The target was a DUF3562 domain-containing protein from a Betaproteobacteria bacterium.

Target sequence: MQTPYENRDEEAFHQSVVNALAEEIRQPVENVRIVYESEFARLKSRAKVKNYLALLTSRRTREKLLGKPSE

Starting antibody Fv, with heavy chain (HC) and light chain (LC) each numbered sequentially: VH: EVQLVESGGGLVQPGGSLRLSCAASGFTISFYAMHWVRQAPGKGLEWVASIFALGGPTYYADSVKGRFTISADTSKNTAYLQMNSLRAEDTAVYYCAREEIEIGGKEIIGMMYWGQGTLVTVSS VL: DIQMTQSPSSLSASVGDRVTITCRASQSIGNYLAWYQQKPGKAPKLLIYSASSLASGVPSRFSGSRSGTDFTLTISSLQPEDFATYYCQQTFSSSLTHTFGQGTKVEIK

Here is the predicted structure of the unmutated complex.
Amino acid sequence: MQTPYENRDEEAFHQSVVNALAEEIRQPVENVRIVYESEFARLKSRAKVKNYLALLTSRRTREKLLGKPSE
Amino acid sequence: EVQLVESGGGLVQPGGSLRLSCAASGFTISFYAMHWVRQAPGKGLEWVASIFALGGPTYYADSVKGRFTISADTSKNTAYLQMNSLRAEDTAVYYCAREEIEIGGKEIIGMMYWGQGTLVTVSS
Amino acid sequence: DIQMTQSPSSLSASVGDRVTITCRASQSIGNYLAWYQQKPGKAPKLLIYSASSLASGVPSRFSGSRSGTDFTLTISSLQPEDFATYYCQQTFSSSLTHTFGQGTKVEIK
């Protein structure tokens, strides 16, 4: 399975974010990972603030799995 | 309503330790970058530390690196600043702030929400 | 390490004056610059982001501009509530080390 990550350090970091996110939103980690990696790939090519990708991806993943967020 | 409330400030001797808390309400800190910014009496703003609360990297100003630790407890919706080996020059009002990013990740907006600050006095 | 140099450190002005405050970055930071207003005993308030975009609820008399690494905050017609200290902040650093300028105090003449 091809991941959207450029190297093992990036992959390890984002997998730790996926695990923490899954616990935070109380969703199965595999479901969170699938949506997270899809959104990360999409955002990686378009976002100007690349150092915030994990944050933005986490927000989008929650939105897709739980419905619209409230700010 | 978004609110940030700092606590834990006080008088401490040089070399001592103190832990500041930033209790957040009206939002979930897991999905934001959180910052500590301090202001010495009569002086300007100085960025101190930042964290991405969910699994996040931490970042520190050179002046505090190795002495201060930023952390977050997402179950309590609270960010912390552990301050060790305190010095007189650490005397300041400490603010916590939430950073805003434009939806879609195109722009950094900045620190839109701030607490009211907590005073730390380091004195003999 | 990005240094932000603000000038002047203080100025005196009258209600109705046009006030200009400048901030220079030690390296190129694009438009990643914010301006804040702070009144005594209060937390800072965001005025401008991305060099020239007005934050929600900020009066249109405030504006920001960039020329290279020089950034300007302008108050077109100073009001009594605008006497405060103003700070620039770079938001360029990927490590979130978003340093501030040293501030400009705007006082009543």

Every structure and binding effect described here was computed, and none was measured.

The first variant was HC G104→E, in CDR-H3, where the glycine had no steady contact with the target. The predicted effect was positive. The glutamate formed a salt bridge with target R42, probably profiting from a positive charge that glycine could not reach. The swap was kept.

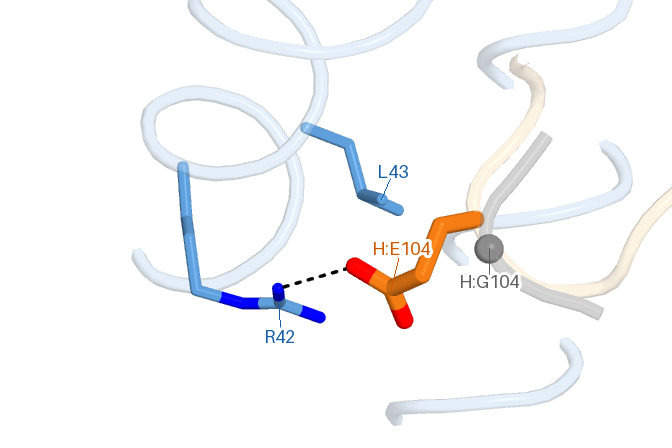
HC G104→E near target R42 and L43, with the old side chain in gray, the new one in orange and target residues in blue. These views use one predicted model apiece and draw its polar contacts as dashes; the discussion ignores those that don't recur across predictions.

Next door came HC I103→D, replacing an isoleucine that only grazed target L56. This variant came out ahead in the prediction and became the best design so far. The aspartate paired with target R59, while HC I101 settled against L56. An underused hydrophobic side chain had apparently given way to a better partner for a basic surface.

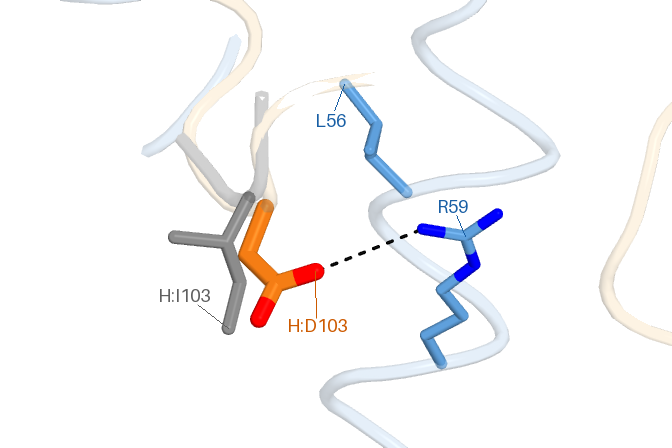
HC I103→D with target L56 and R59.

In CDR-H1, HC S30→R replaced a serine that lay against target E24 and hydrogen-bonded to it. The swap was predicted to weaken binding greatly and was dropped. Arginine did form a salt bridge with E24, but HC T74 lost its hydrogen bond to that residue, and HC L54 shifted from target A20 and L21 to V17 and L55. The long side chain probably disturbed the surrounding fit more than its charge could repay.

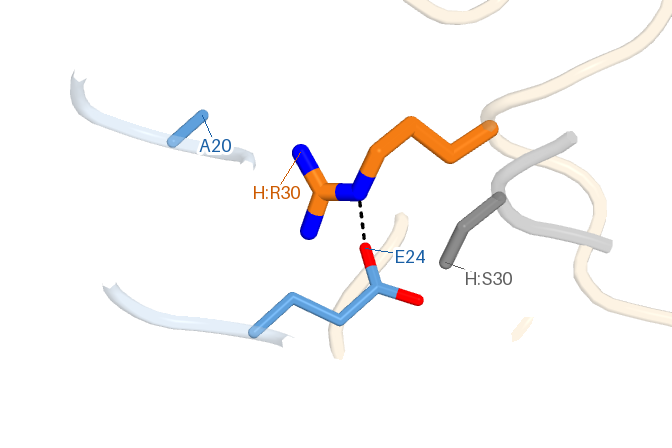
HC S30→R beside target A20 and E24.

HC Y32→N took away an aromatic ring that rested against target R59. It was expected to hurt, so the tyrosine stayed. Asparagine hydrogen-bonded to R59, while HC F52 lost touch with target L55 and some light-chain hydrogen bonds rearranged. A flat ring can lie along an arginine side chain, and a small amide seemed a poor substitute.

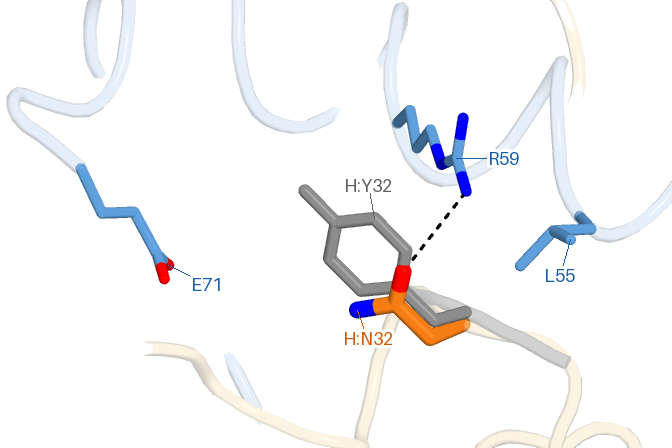
HC Y32→N with target L55, R59 and E71.

HC T28→F + LC H98→W changed residues that, in the best design so far, only brushed target E24 and Y52, respectively. Predicted binding was about the same, and neither swap was kept. The phenylalanine reached target R62 and the tryptophan hydrogen-bonded to Y52. However, HC S30 and F31 lost their packing against E24, and HC F52 lost target L55, so gains and losses may have canceled.

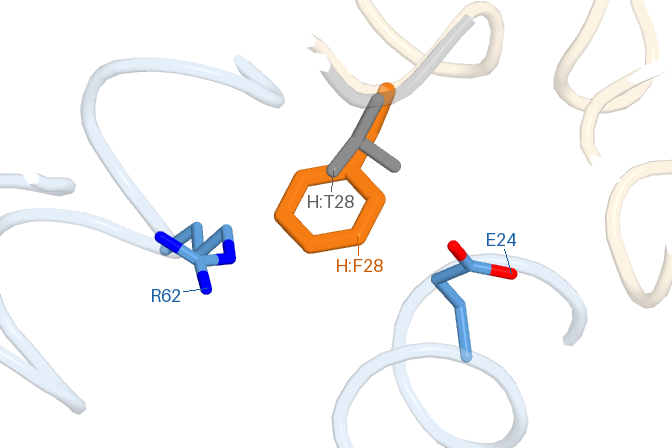
HC T28→F near target E24 and R62.

HC Y32→F returned to the tyrosine lying against target R59 and removed only its hydroxyl. The predicted effect was neutral, and the design kept its tyrosine. Phenylalanine made the same contact with R59. Set beside the asparagine result, this suggested that the ring mattered and the hydroxyl was dispensable.

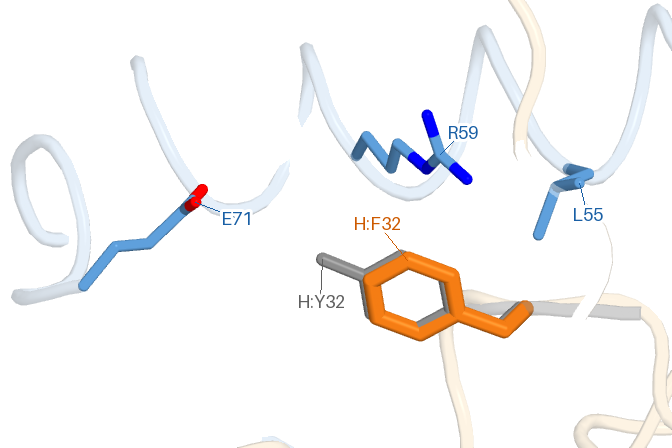
HC Y32→F with target L55, R59 and E71.

With HC E104→P, the residue replaced was the glutamate paired with target R42. The variant came out far behind in the prediction and was set aside. Proline made only glancing contact with target L43. Besides the R42 salt bridge, the design lost the one between HC D103 and target R59, along with the backbone hydrogen bonds from HC G105 to target K48 and V49. Proline's constrained backbone probably reshaped this whole stretch of the loop.

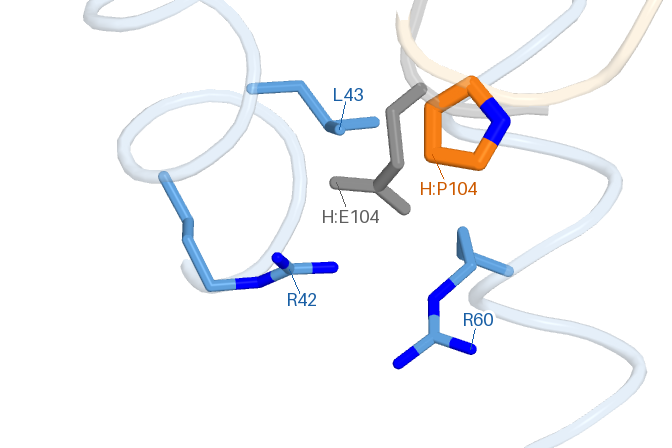
HC E104→P near target R42, L43 and R60.

HC F31→D replaced a phenylalanine that touched target L21, E24, S58, R59 and R62 and hydrogen-bonded to R59 through its backbone. The prediction hardly moved, and F31 remained. Aspartate kept the R59 contacts and formed a salt bridge with R62, but gave up the rest of the ring's packing, while HC S30 and T74 lost contacts with E24. The new charge pair seemed to make up for those losses and no more.

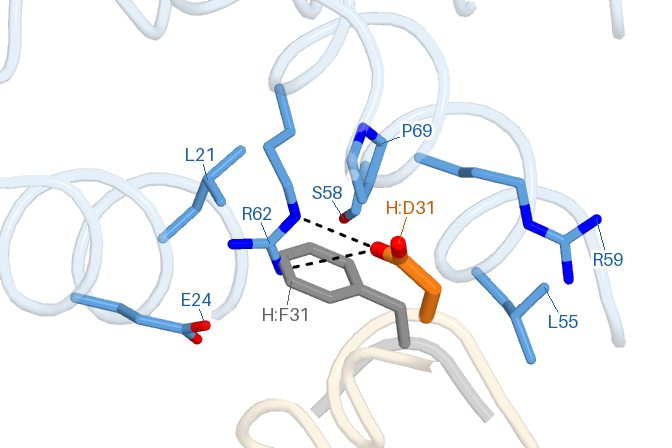
HC F31→D among target L21, E24, S58, R59 and R62.

Back in CDR-H3, the variant was HC I101→L + HC K106→I. The isoleucine had sat against target V49, Y52 and L56, and the lysine had hydrogen-bonded to the backbone of target R46. Together the swaps had a negative predicted effect, and both were discarded. L101 held on to Y52 and L56 but not V49, and I106 leaned on R46 without the hydrogen bond. Either loss could have been responsible.

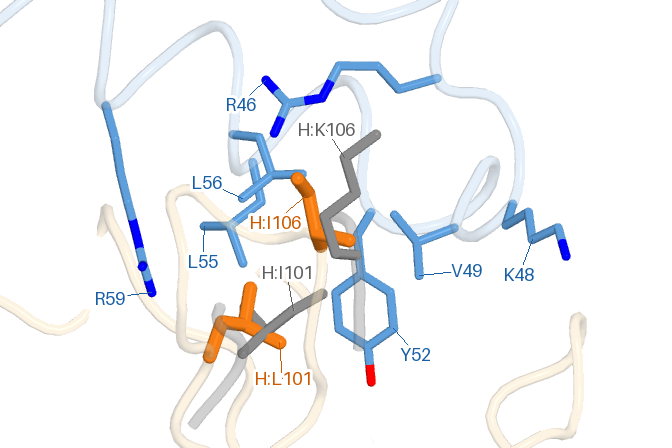
HC I101→L + HC K106→I with target R46, V49, Y52 and L56.

In CDR-H2, HC F52→W + HC P57→L replaced a phenylalanine touching target Y52 and L55 and a proline touching target F13. The pair was predicted to strengthen binding, and both swaps entered the best design so far. The tryptophan lay across target V17, A54 and L55, and the leucine kept contact with F13. LC H98 gained a hydrogen bond to target Y52, although the HC D103 salt bridge and some contacts with target E24 disappeared. Larger nonpolar side chains plausibly covered this hydrophobic patch better, but neither swap was tested alone.

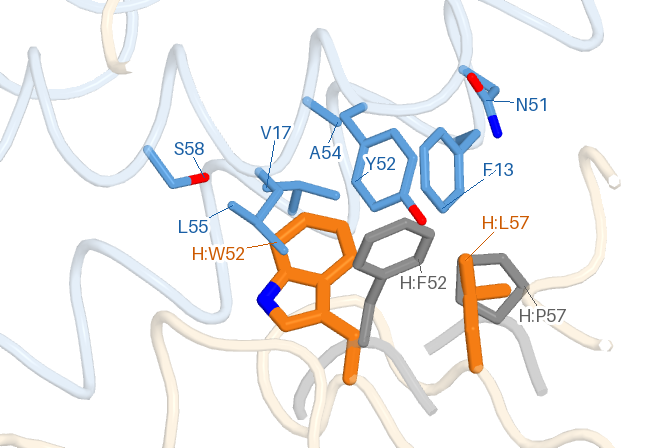
HC F52→W + HC P57→L with target F13, V17, Y52, A54 and L55.

HC M34→I changed a CDR-H1 methionine that had no lasting contact with the target. Binding was expected to stay about as it was, and the swap was not adopted. Isoleucine made no steady contact either, which likely explained the indifference.

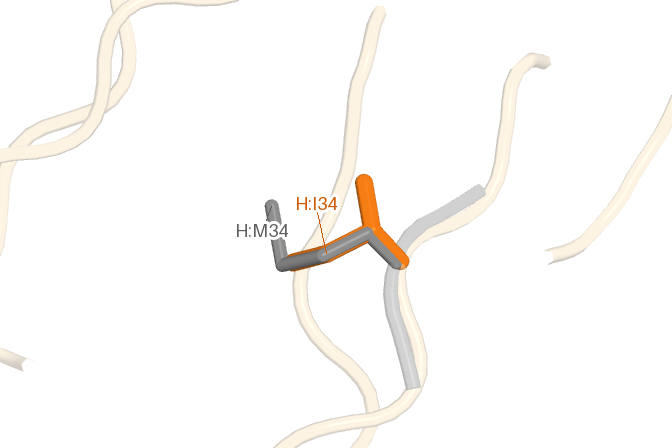
HC M34→I, with no target residue close enough to be drawn.

Then came HC G105→D + LC S94→K. The glycine's backbone had hydrogen-bonded to the backbones of target K48 and V49, and the serine had rested against target N51. This variant fell behind in the prediction and went no further. D105 had no steady target contact, and K94 only skimmed N51. HC D103 regained target R59, but HC E104 lost target R42, and HC K106 ended up near the like charge of target R46. The loop may have needed glycine's flexibility, though the lysine swap could also have contributed.

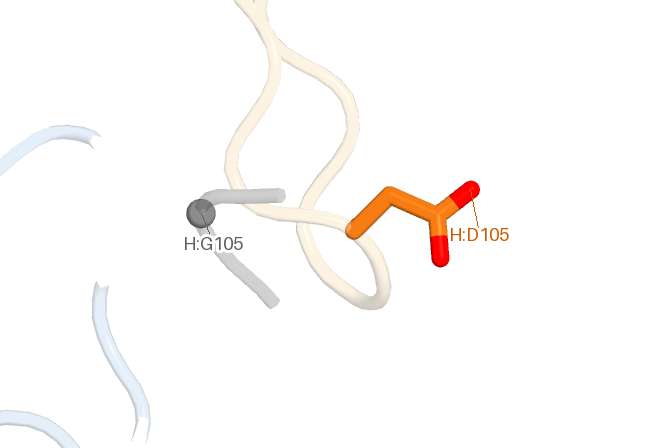
HC G105→D, with the old binder laid onto the new pose and no target residue close enough to be drawn.

HC Y32→M + HC L54→F replaced the ring against target R59 and a leucine nestled against target A20, L21 and E24. The combination was expected to hurt and was not kept. Both new side chains touched the same residues as the old ones, and only the hydrogen bond from HC S30 to E24 was lost, so the contacts explained little. A preference for a ring at position 32 would fit the earlier variants, but crowding by F54 was also possible.

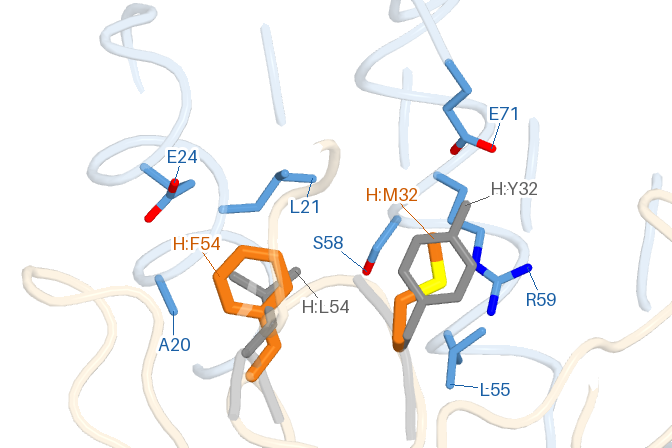
HC Y32→M + HC L54→F with target A20, L21, E24 and R59.

In CDR-L1, LC Y32→R replaced a tyrosine in faint contact with target K48 and V49. The variant came out level in the prediction and was left behind. Arginine hydrogen-bonded to the backbone of K48, but such a bond at the edge of the site may have been worth little more than one to water.

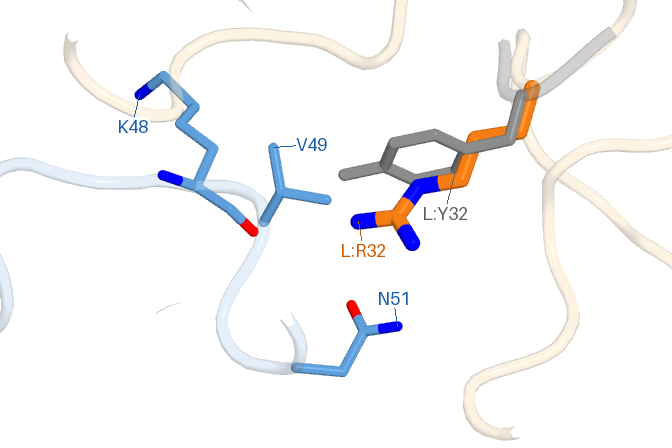
LC Y32→R near target K48, V49 and N51.

LC L96→P, in CDR-L3, removed a leucine that leaned on target Y52. There was little predicted effect, and the leucine stayed. Proline had no steady target contact, and LC S94 slipped off target N51. Meanwhile, LC S93 made a backbone hydrogen bond to N51, HC S30 moved against target E24, and HC D103 paired with target R59 again. These gains may have offset the losses.

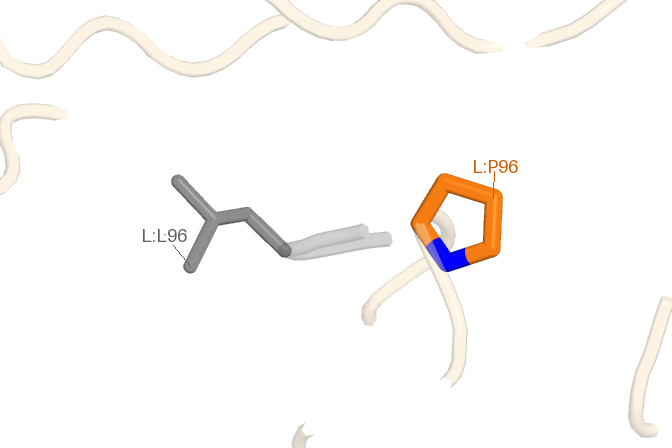
LC L96→P, with the old binder laid onto the new pose and no target residue close enough to be drawn.

HC S30→E + HC L54→S replaced the serine hydrogen-bonded to target E24 and the leucine covering target A20, L21 and E24. The predicted effect was strongly negative, and both were rejected. E30 sat close to the like charge of E24, S54 only grazed target V17 and A20, and HC F31 lost its packing against target R59. Charge repulsion and lost hydrophobic contact were both plausible causes, and their shares could not be separated.

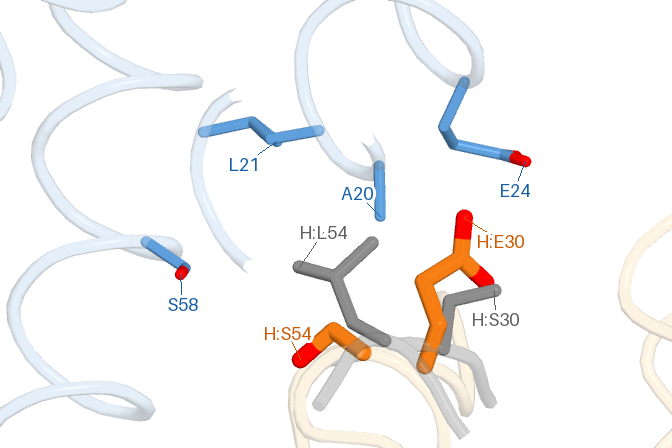
HC S30→E + HC L54→S with target A20, L21, E24 and S58.

The best design overall carried HC F52→W + HC P57→L + HC I103→D + HC G104→E. It came out far ahead of the starting antibody in the prediction, with a confidently modelled interface.

Final sequence: VH: EVQLVESGGGLVQPGGSLRLSCAASGFTISFYAMHWVRQAPGKGLEWVASIWALGGLTYYADSVKGRFTISADTSKNTAYLQMNSLRAEDTAVYYCAREEIEDEGKEIIGMMYWGQGTLVTVSS VL: DIQMTQSPSSLSASVGDRVTITCRASQSIGNYLAWYQQKPGKAPKLLIYSASSLASGVPSRFSGSRSGTDFTLTISSLQPEDFATYYCQQTFSSSLTHTFGQGTKVEIK

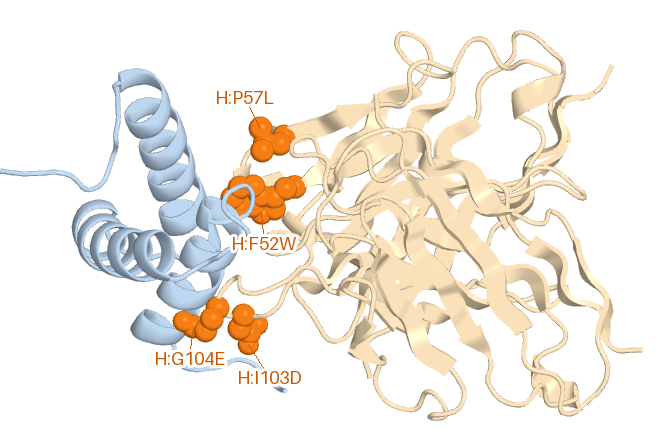
The whole final complex, with the target in pale blue, the binder in pale orange and side chains that differ from the start as orange spheres.

Overall, the predictions favored nonpolar coverage of the target's helices. HC W52 and L57, introduced together, covered F13, V17, A54 and L55, while HC L54 covered A20 and L21. Target Y52 was surrounded by hydrophobic HC I101, HC I108 and LC L96, with hydrogen bonds from HC E99 and LC H98. Target R59 suited an aromatic ring at HC 32, whereas HC 31 accepted either phenylalanine or aspartate.

In CDR-H3, the predictions favored acidic side chains facing target arginines: HC E104 for R42, and HC D103, although its bridge to R59 came and went and was absent from the final model. They also favored keeping HC G105, whose backbone paired with target K48 and V49, and the small, neutral HC S30 beside target E24.

The swaps to avoid were arginine at HC 30, asparagine at HC 32 and proline at HC 104. Combinations that replaced HC L54, HC G105, or HC I101 and K106 were also disfavored. A new salt bridge or hydrogen bond did not guarantee a predicted gain, especially when it came at the expense of neighboring contacts.